A tryptophan sits on a loop of the target, a DUF4468 domain-containing protein from Chryseobacterium koreense, in a site that mixes acidic loops with hydrophobic strands. The binder is a 121-residue nanobody. Every structure and binding outcome here is a computational estimate, and none has been measured.

Target: MMPLKPFMILIMTILTFQSCRKNNDKIELAFEKEFSDSIKKNNAELFKYNYDELTPQKSYFVNSKLRFLKVHLGPELGSIDAKIYFDEKTKSIKKNVLRIIEVEDWKTEKLVDTIFVIYPNEKITHAYVNNKLATNKFNKRVYNWNKEFINNLKTDTEEKYNSR

Starting nanobody: QVQLVESGGGLVQAGGSLRLSCAASGFTTKSYTFRWYRQAPGKEREWVAAISYLLPFEYYADSVKGRFTISRDNAKNTVYLQMNSLKPEDTAVYYCNVREKQRDGSLEEYWGQGTQVTVSA

Backbone model:
């Protein structure tokens, strides 16, 4: 059987997104404002670079220490958007607001939009769906990915900043 | 031009294991998703598993969940399909597939030549 042509796949994805809109757009705006307000409160210095060679990463430094980080990853289908808060004193990850849009059904390429709010030190994950808290049950997959991804990103960001 | 080369197929008894590999080259972006498909004689090609380059989450068809594992080695640009607890109904030609999002937003799709997996009763 021949695979679907790219044009047919694109049309189906667009129609699914437009006709069956389940998303976290409204609560994402609240998380965006919270993040922006935190940056302003701390008078943070913006430093940009490309982590994935496609999307500029925005990192924010206070007294030359990394305090906030915003990144977008845009794969072939879906996306990840992360807003990362680092602890002022320990410099460890305090909080990550992680919006994941991923494939729910690979036959139809139906997408699902989930926002995870992760507090690594407390081993807490909260998940939001359709602008509402859906579960506060610990999510091991997302927690482990967040820990690994963010630690690597932090190291790379600090190296790039220090060699500027 | 993206190129995909599958390997690792063979003959195995029911309950056995095989590991398929798909070596890839020629990508122009990092916005691509690997997929495994399979096609048994006289059947339509069916999706088996997926993993994207940028999103490290793994996806599986219901018929293989818990038995098959897709994984990726970024340094070798290679995707694997570990197949455990194999059943005769898993007998098929297995194809590696990639869909890459170009910088202009268009999608390009590439197929490997396939590797035969045969599971004897």

Numbering is sequential along each chain, with no antibody scheme. Mutated positions always belong to the binder, and the residues they touch to the target. Each step modifies the reference, the best design so far.

Step 1 changes L to E at position 55, F to A at 57 and Y to K at 59, all in CDR2. L55 packs against target P75 and I80, F57 against I100, R141 and W145, and Y59 against E102 and W106. The mutations are predicted to reduce affinity sharply. No reliable pose emerges, probably because so much nonpolar surface is lost.

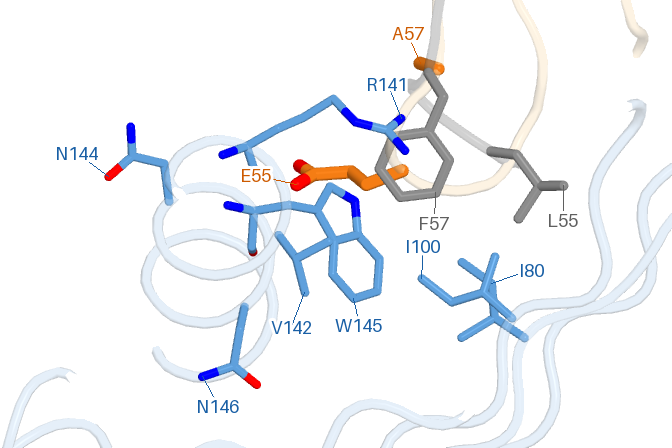
L to E at 55 and F to A at 57, overlaid on the earlier pose near target I80, I100 and W145, with old side chains gray, new ones orange and target residues blue. Only one of the repeated predictions is pictured each time, with dashes for its possible hydrogen bonds; the text goes by what most predictions agree on, which may be fewer bonds.

Step 2 changes T to S at position 29, R to E at 99 and Q to L at 102. Only R99 has steady contacts, including salt bridges to target E76 and E109. The model expects greatly diminished binding and cannot place the binder confidently. Charge repulsion is a likely cause.

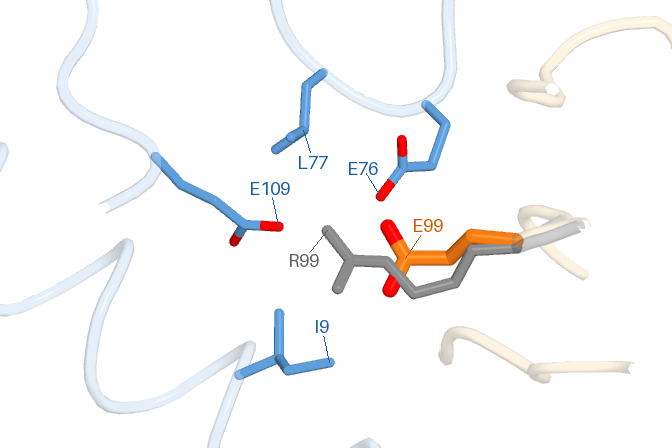
R to E at 99, overlaid on the earlier pose near target E76 and E109.

Step 3 changes R to Q at position 35, A to Q at 50, L to W at 55 and R to E at 99. Both arginines pair with target E76 and E109, A50 touches W106, and L55 touches P75 and I80. Predicted binding drops steeply. The pose is uncertain, plausibly because neither arginine remains to balance the glutamates.

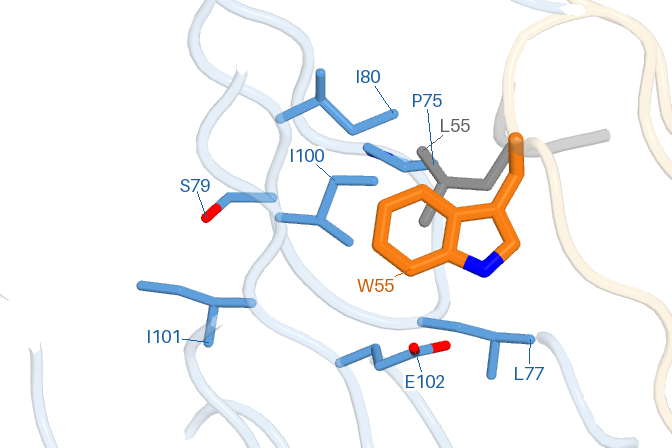
L to W at 55, near target P75, L77 and I80.

Step 4 changes L to F at position 54, F to R at 57 and L to I at 107. Binder L54 rests on target G74 and P75, F57 meets I100, R141 and W145, and L107 grazes I9 and E76. Predicted binding is improved, and this becomes the reference. In a shifted pose, F54 also reaches target L73, and I107 packs against E76. R57 gains a salt bridge to E102 and a hydrogen bond to the V103 backbone, which may outweigh repulsion from nearby R141.

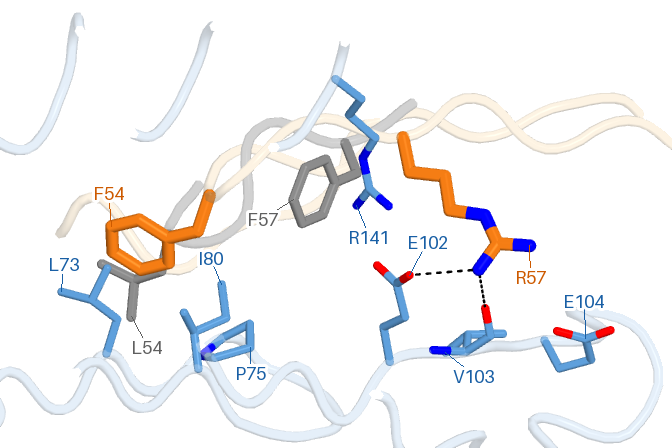
F to R at 57 and L to F at 54, near target L73, E102 and R141.

Step 5 changes K to S at position 30, S to D at 52 and Y to N at 53, none of which now has a steady contact. The combination is predicted to enhance affinity and is carried forward. The pose shifts again, bringing binder S30 and F54 against target F149, and L55 against P75 and L77. D52 and N53 of the binder hardly touch the target, so the benefit may lie in this reseating.

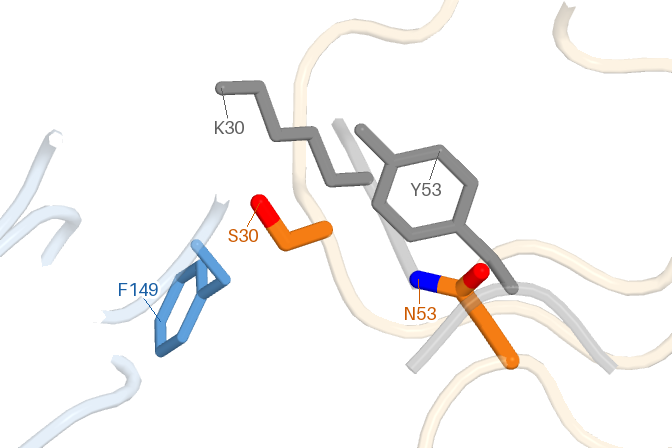
K to S at 30 and Y to N at 53, with target F149.

Step 6 changes L to R at position 55, R to V at 57 and R to L at 103. L55 contacts target P75, L77, I80 and E102, R57 bonds to E102 and E104, and R103 touches E53. The model expects much weaker binding and offers no dependable pose. Putting charge among nonpolar residues while removing a salt bridge could explain this.

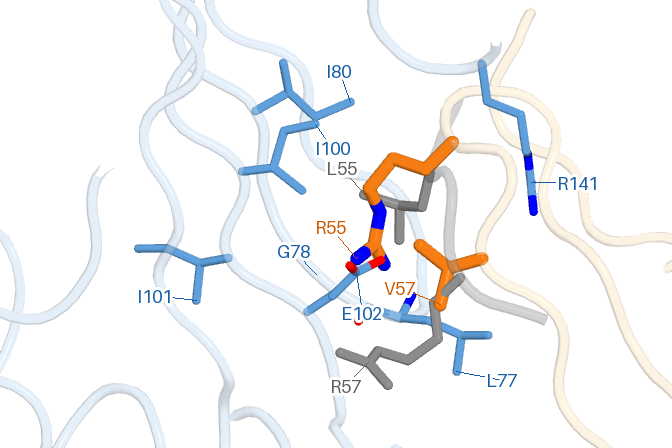
L to R at 55 and R to V at 57, overlaid on the earlier pose near target L77, I80 and E102.

Step 7 changes S to G at position 31, F to G at 54 and R to D at 103. S31 brushes target P75, F54 packs against L73, P75 and F149, and R103 touches E53. Predicted binding falls far. The pose moves, both glycines make only glancing contact, and D103 makes no steady one. Losing the ring probably leaves a hydrophobic patch uncovered.

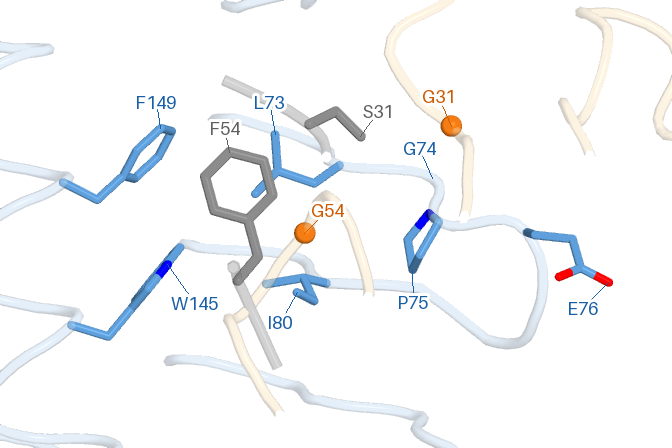
F to G at 54 and S to G at 31, near target L73, P75 and F149.

Step 8 changes R to P at position 35, Y to L at 59 and K to R at 101. R35 pairs with target E76, Y59 spans L77, V103, D105 and W106, and K101 bonds to the G74 backbone. Predicted binding is severely impaired. In an altered pose, P35 and L59 retain only W106, and R101 bonds to the E76 backbone. Leucine lacks tyrosine's reach, and proline may distort its strand.

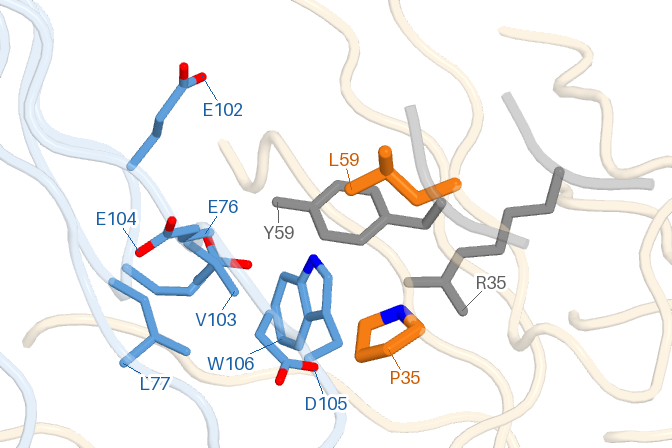
Y to L at 59 and R to P at 35, near target E76, V103 and W106.

Step 9 changes T to A at position 29, R to I at 35 and E to Y at 109. T29 touches target L54, R35 meets E76 and W106, and binder E109 has no steady partner. These mutations are predicted to reduce affinity. I35 keeps W106 without the salt bridge, A29 and Y109 have no steady contact, and binder S30 leaves target F149. Any of these losses could contribute.

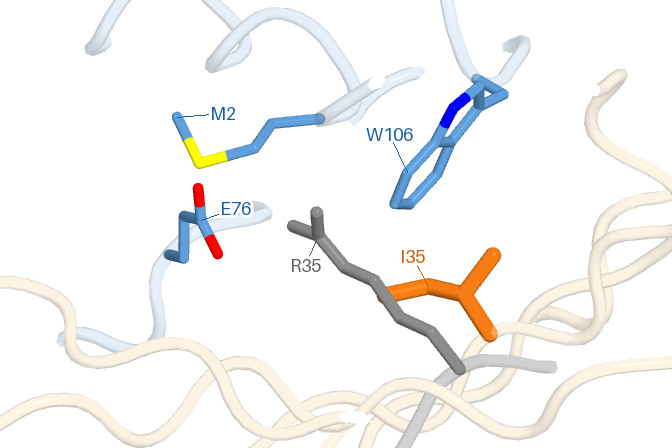
R to I at 35, near target E76 and W106.

Step 10 changes R to L at position 35, R to Y at 57 and Y to Q at 59. R35 pairs with target E76, R57 bonds to E102 and E104, and Y59 extends from L77 to W106. The model expects markedly diminished binding. The pose shifts, leaving L35 on W106 and Y57 on R141. Q59 hydrogen-bonds to V103 and W106, which apparently cannot offset the lost salt bridges and packing.

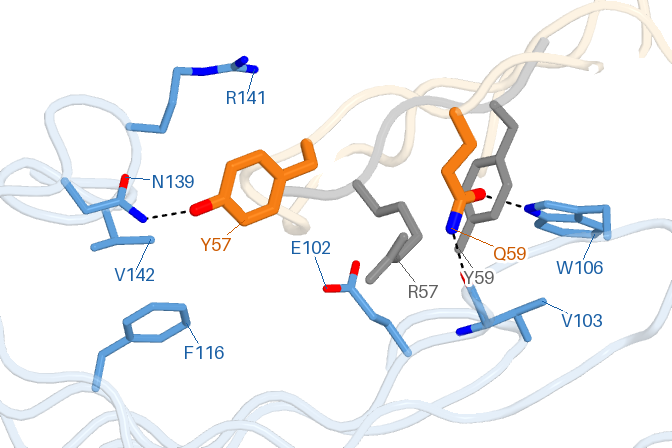
Y to Q at 59 and R to Y at 57, near target E102, W106 and R141.

Step 11 changes T to Y at position 29, A to L at 50 and E to P at 109. T29 touches target L54, A50 touches W106, and binder E109 has no steady contact. Predicted binding drops sharply. With no trustworthy pose, crowding by the larger side chains or backbone strain from proline can only be suspected.

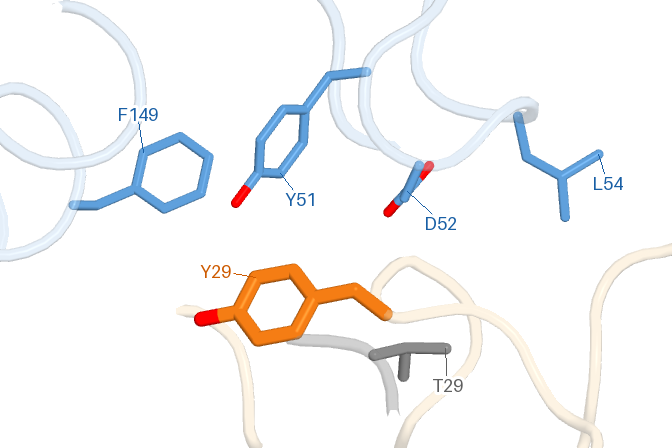
T to Y at 29, near target L54 and F149.

Step 12 changes F to W at position 34, R to I at 35, I to Q at 51 and P to V at 56. F34 has no steady contact, R35 meets target E76 and W106, I51 grazes R141, and P56 touches I100, E102 and R141. Predicted binding is improved, giving a new reference. W34 and Q51 add no contacts, and I35 keeps W106. V56 gains a backbone hydrogen bond to E102, plausibly through the amide hydrogen that proline lacks. Isoleucine 35 also appears in step 9, so that salt bridge seems dispensable, at least in this company.

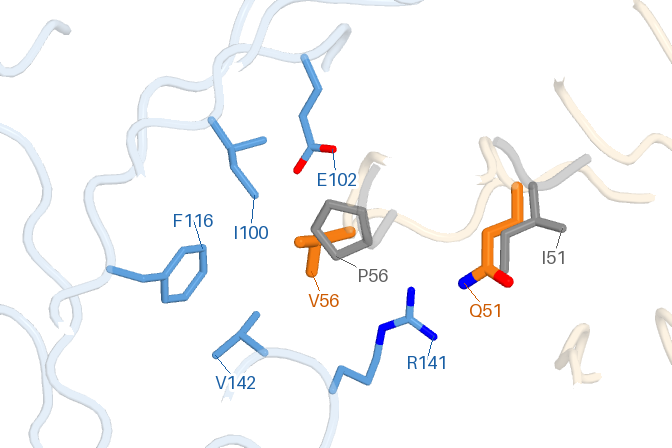
P to V at 56 and I to Q at 51, near target I100, E102 and R141.

Step 13 changes V to N at position 56, Q to Y at 102 and R to K at 103. V56 engages target I100, E102 and R141, Q102 brushes L54, and R103 bonds to the D52 backbone. The set is predicted to reduce affinity greatly. The pose shifts, and K103 pairs with target E53, but N56 and Y102 have no steady partners. Polar asparagine probably suits I100 poorly.

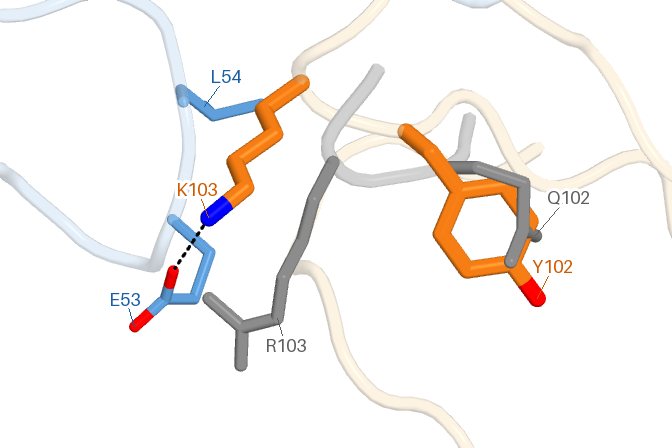
R to K at 103 and Q to Y at 102, with the old binder overlaid on the new pose near target E53 and L54.

Step 14 changes T to Y at position 33, I to F at 35 and Y to W at 59. T33 grazes target E76 and L77, while I35 and Y59 both meet W106. The model expects far weaker binding and finds no convincing pose. The larger rings may overfill the space around target W106.

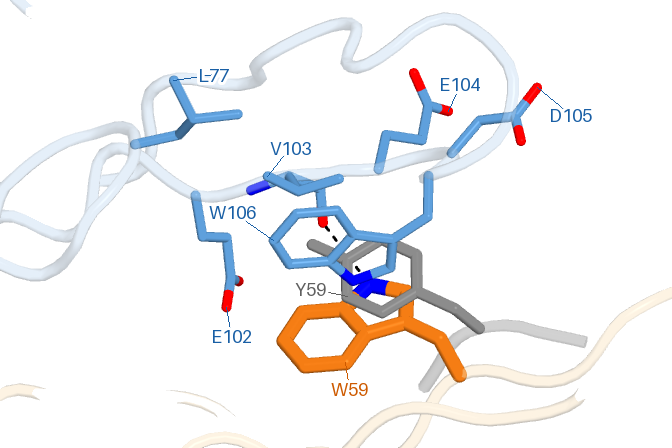
Y to W at 59, near target L77, V103 and W106.

Step 15 changes S to M at position 31, E to D at 58 and R to K at 103. S31 brushes target L54 and P75, E58 pairs with R141, and R103 bonds to D52. Predicted binding rises, and the variant becomes the reference. D58 keeps the salt bridge, and K103 touches target E53. M31 packs against target L54, L73, G74 and P75, a likely source of the gain, although it is not tested alone.

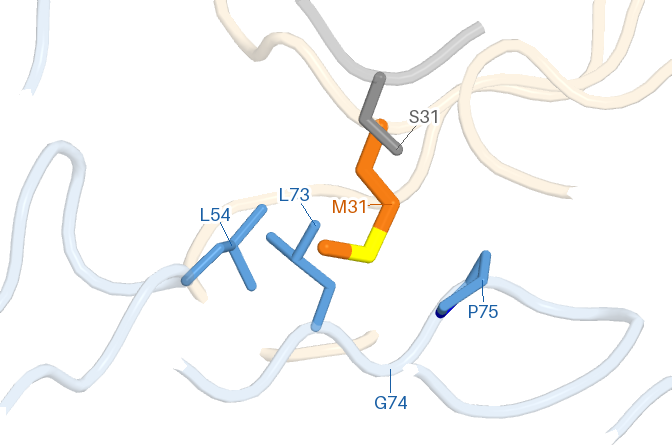
S to M at 31, near target L54, L73, G74 and P75.

Step 16 changes F to Y at position 54, Y to D at 59 and R to Q at 99. F54 lies among target L73, I80, W145, N146 and F149, Y59 covers V103, D105 and W106, and R99 pairs with E76. Predicted binding is heavily impaired, with no reliable pose. A buried hydroxyl, an acid beside D105 and a lost salt bridge are all possible causes.

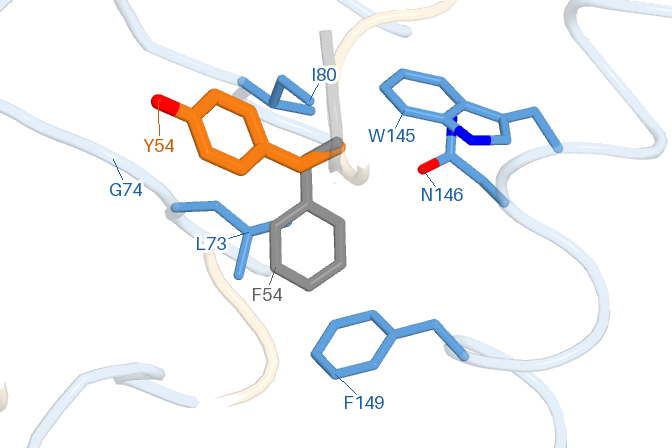
F to Y at 54, near target L73, W145 and F149.

Step 17 changes T to I at position 33, D to Y at 52, L to G at 55 and D to S at 58. T33 grazes target L77, binder D52 grazes P75, L55 packs against P75, L77, G78, I80 and E102, and D58 pairs with R141. The mutations are predicted to reduce affinity sharply. No pose is credible, perhaps because glycine empties the space that leucine fills.

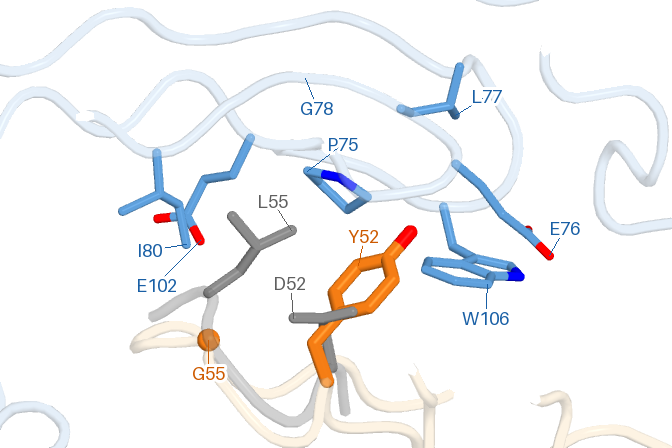
L to G at 55 and D to Y at 52, near target P75, L77 and I80.

The best design comes from step 15 and also carries the mutations of steps 4, 5 and 12. Its modelled interface is confident, and its predicted binding is far better than at the start.

Best design: QVQLVESGGGLVQAGGSLRLSCAASGFTTSMYTWIWYRQAPGKEREWVAAQDNFLVRDYYADSVKGRFTISRDNAKNTVYLQMNSLKPEDTAVYYCNVREKQKDGSIEEYWGQGTQVTVSA

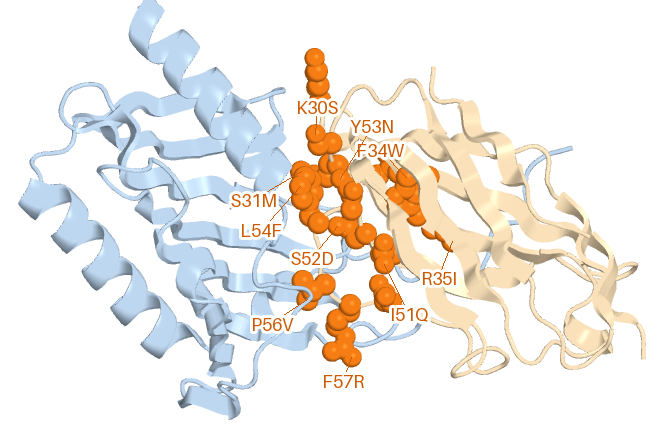
The final complex, with the target pale blue, the binder pale orange and side chains that differ from the start as orange spheres.

The predictions favor a hydrophobic center built largely from CDR2: binder F54 against target L73, W145 and F149, L55 against P75, L77 and I80, and V56 against I100 and F116, with M31 extending the patch from CDR1. Target W106 is best met by binder Y59 and W47 alongside the compact I35 and A50. Around this center, the favored design places R57 by target E102, R99 by E76 and an acid at 58 by R141.

Because mutations arrive in groups, these preferences are inferences. The predictions argue against charge, glycine or tryptophan at 55, glycine or tyrosine at 54, and asparagine at 56. They also disfavor replacing Y59, removing the positive charge at 57 or 99, and adding bulk around target W106.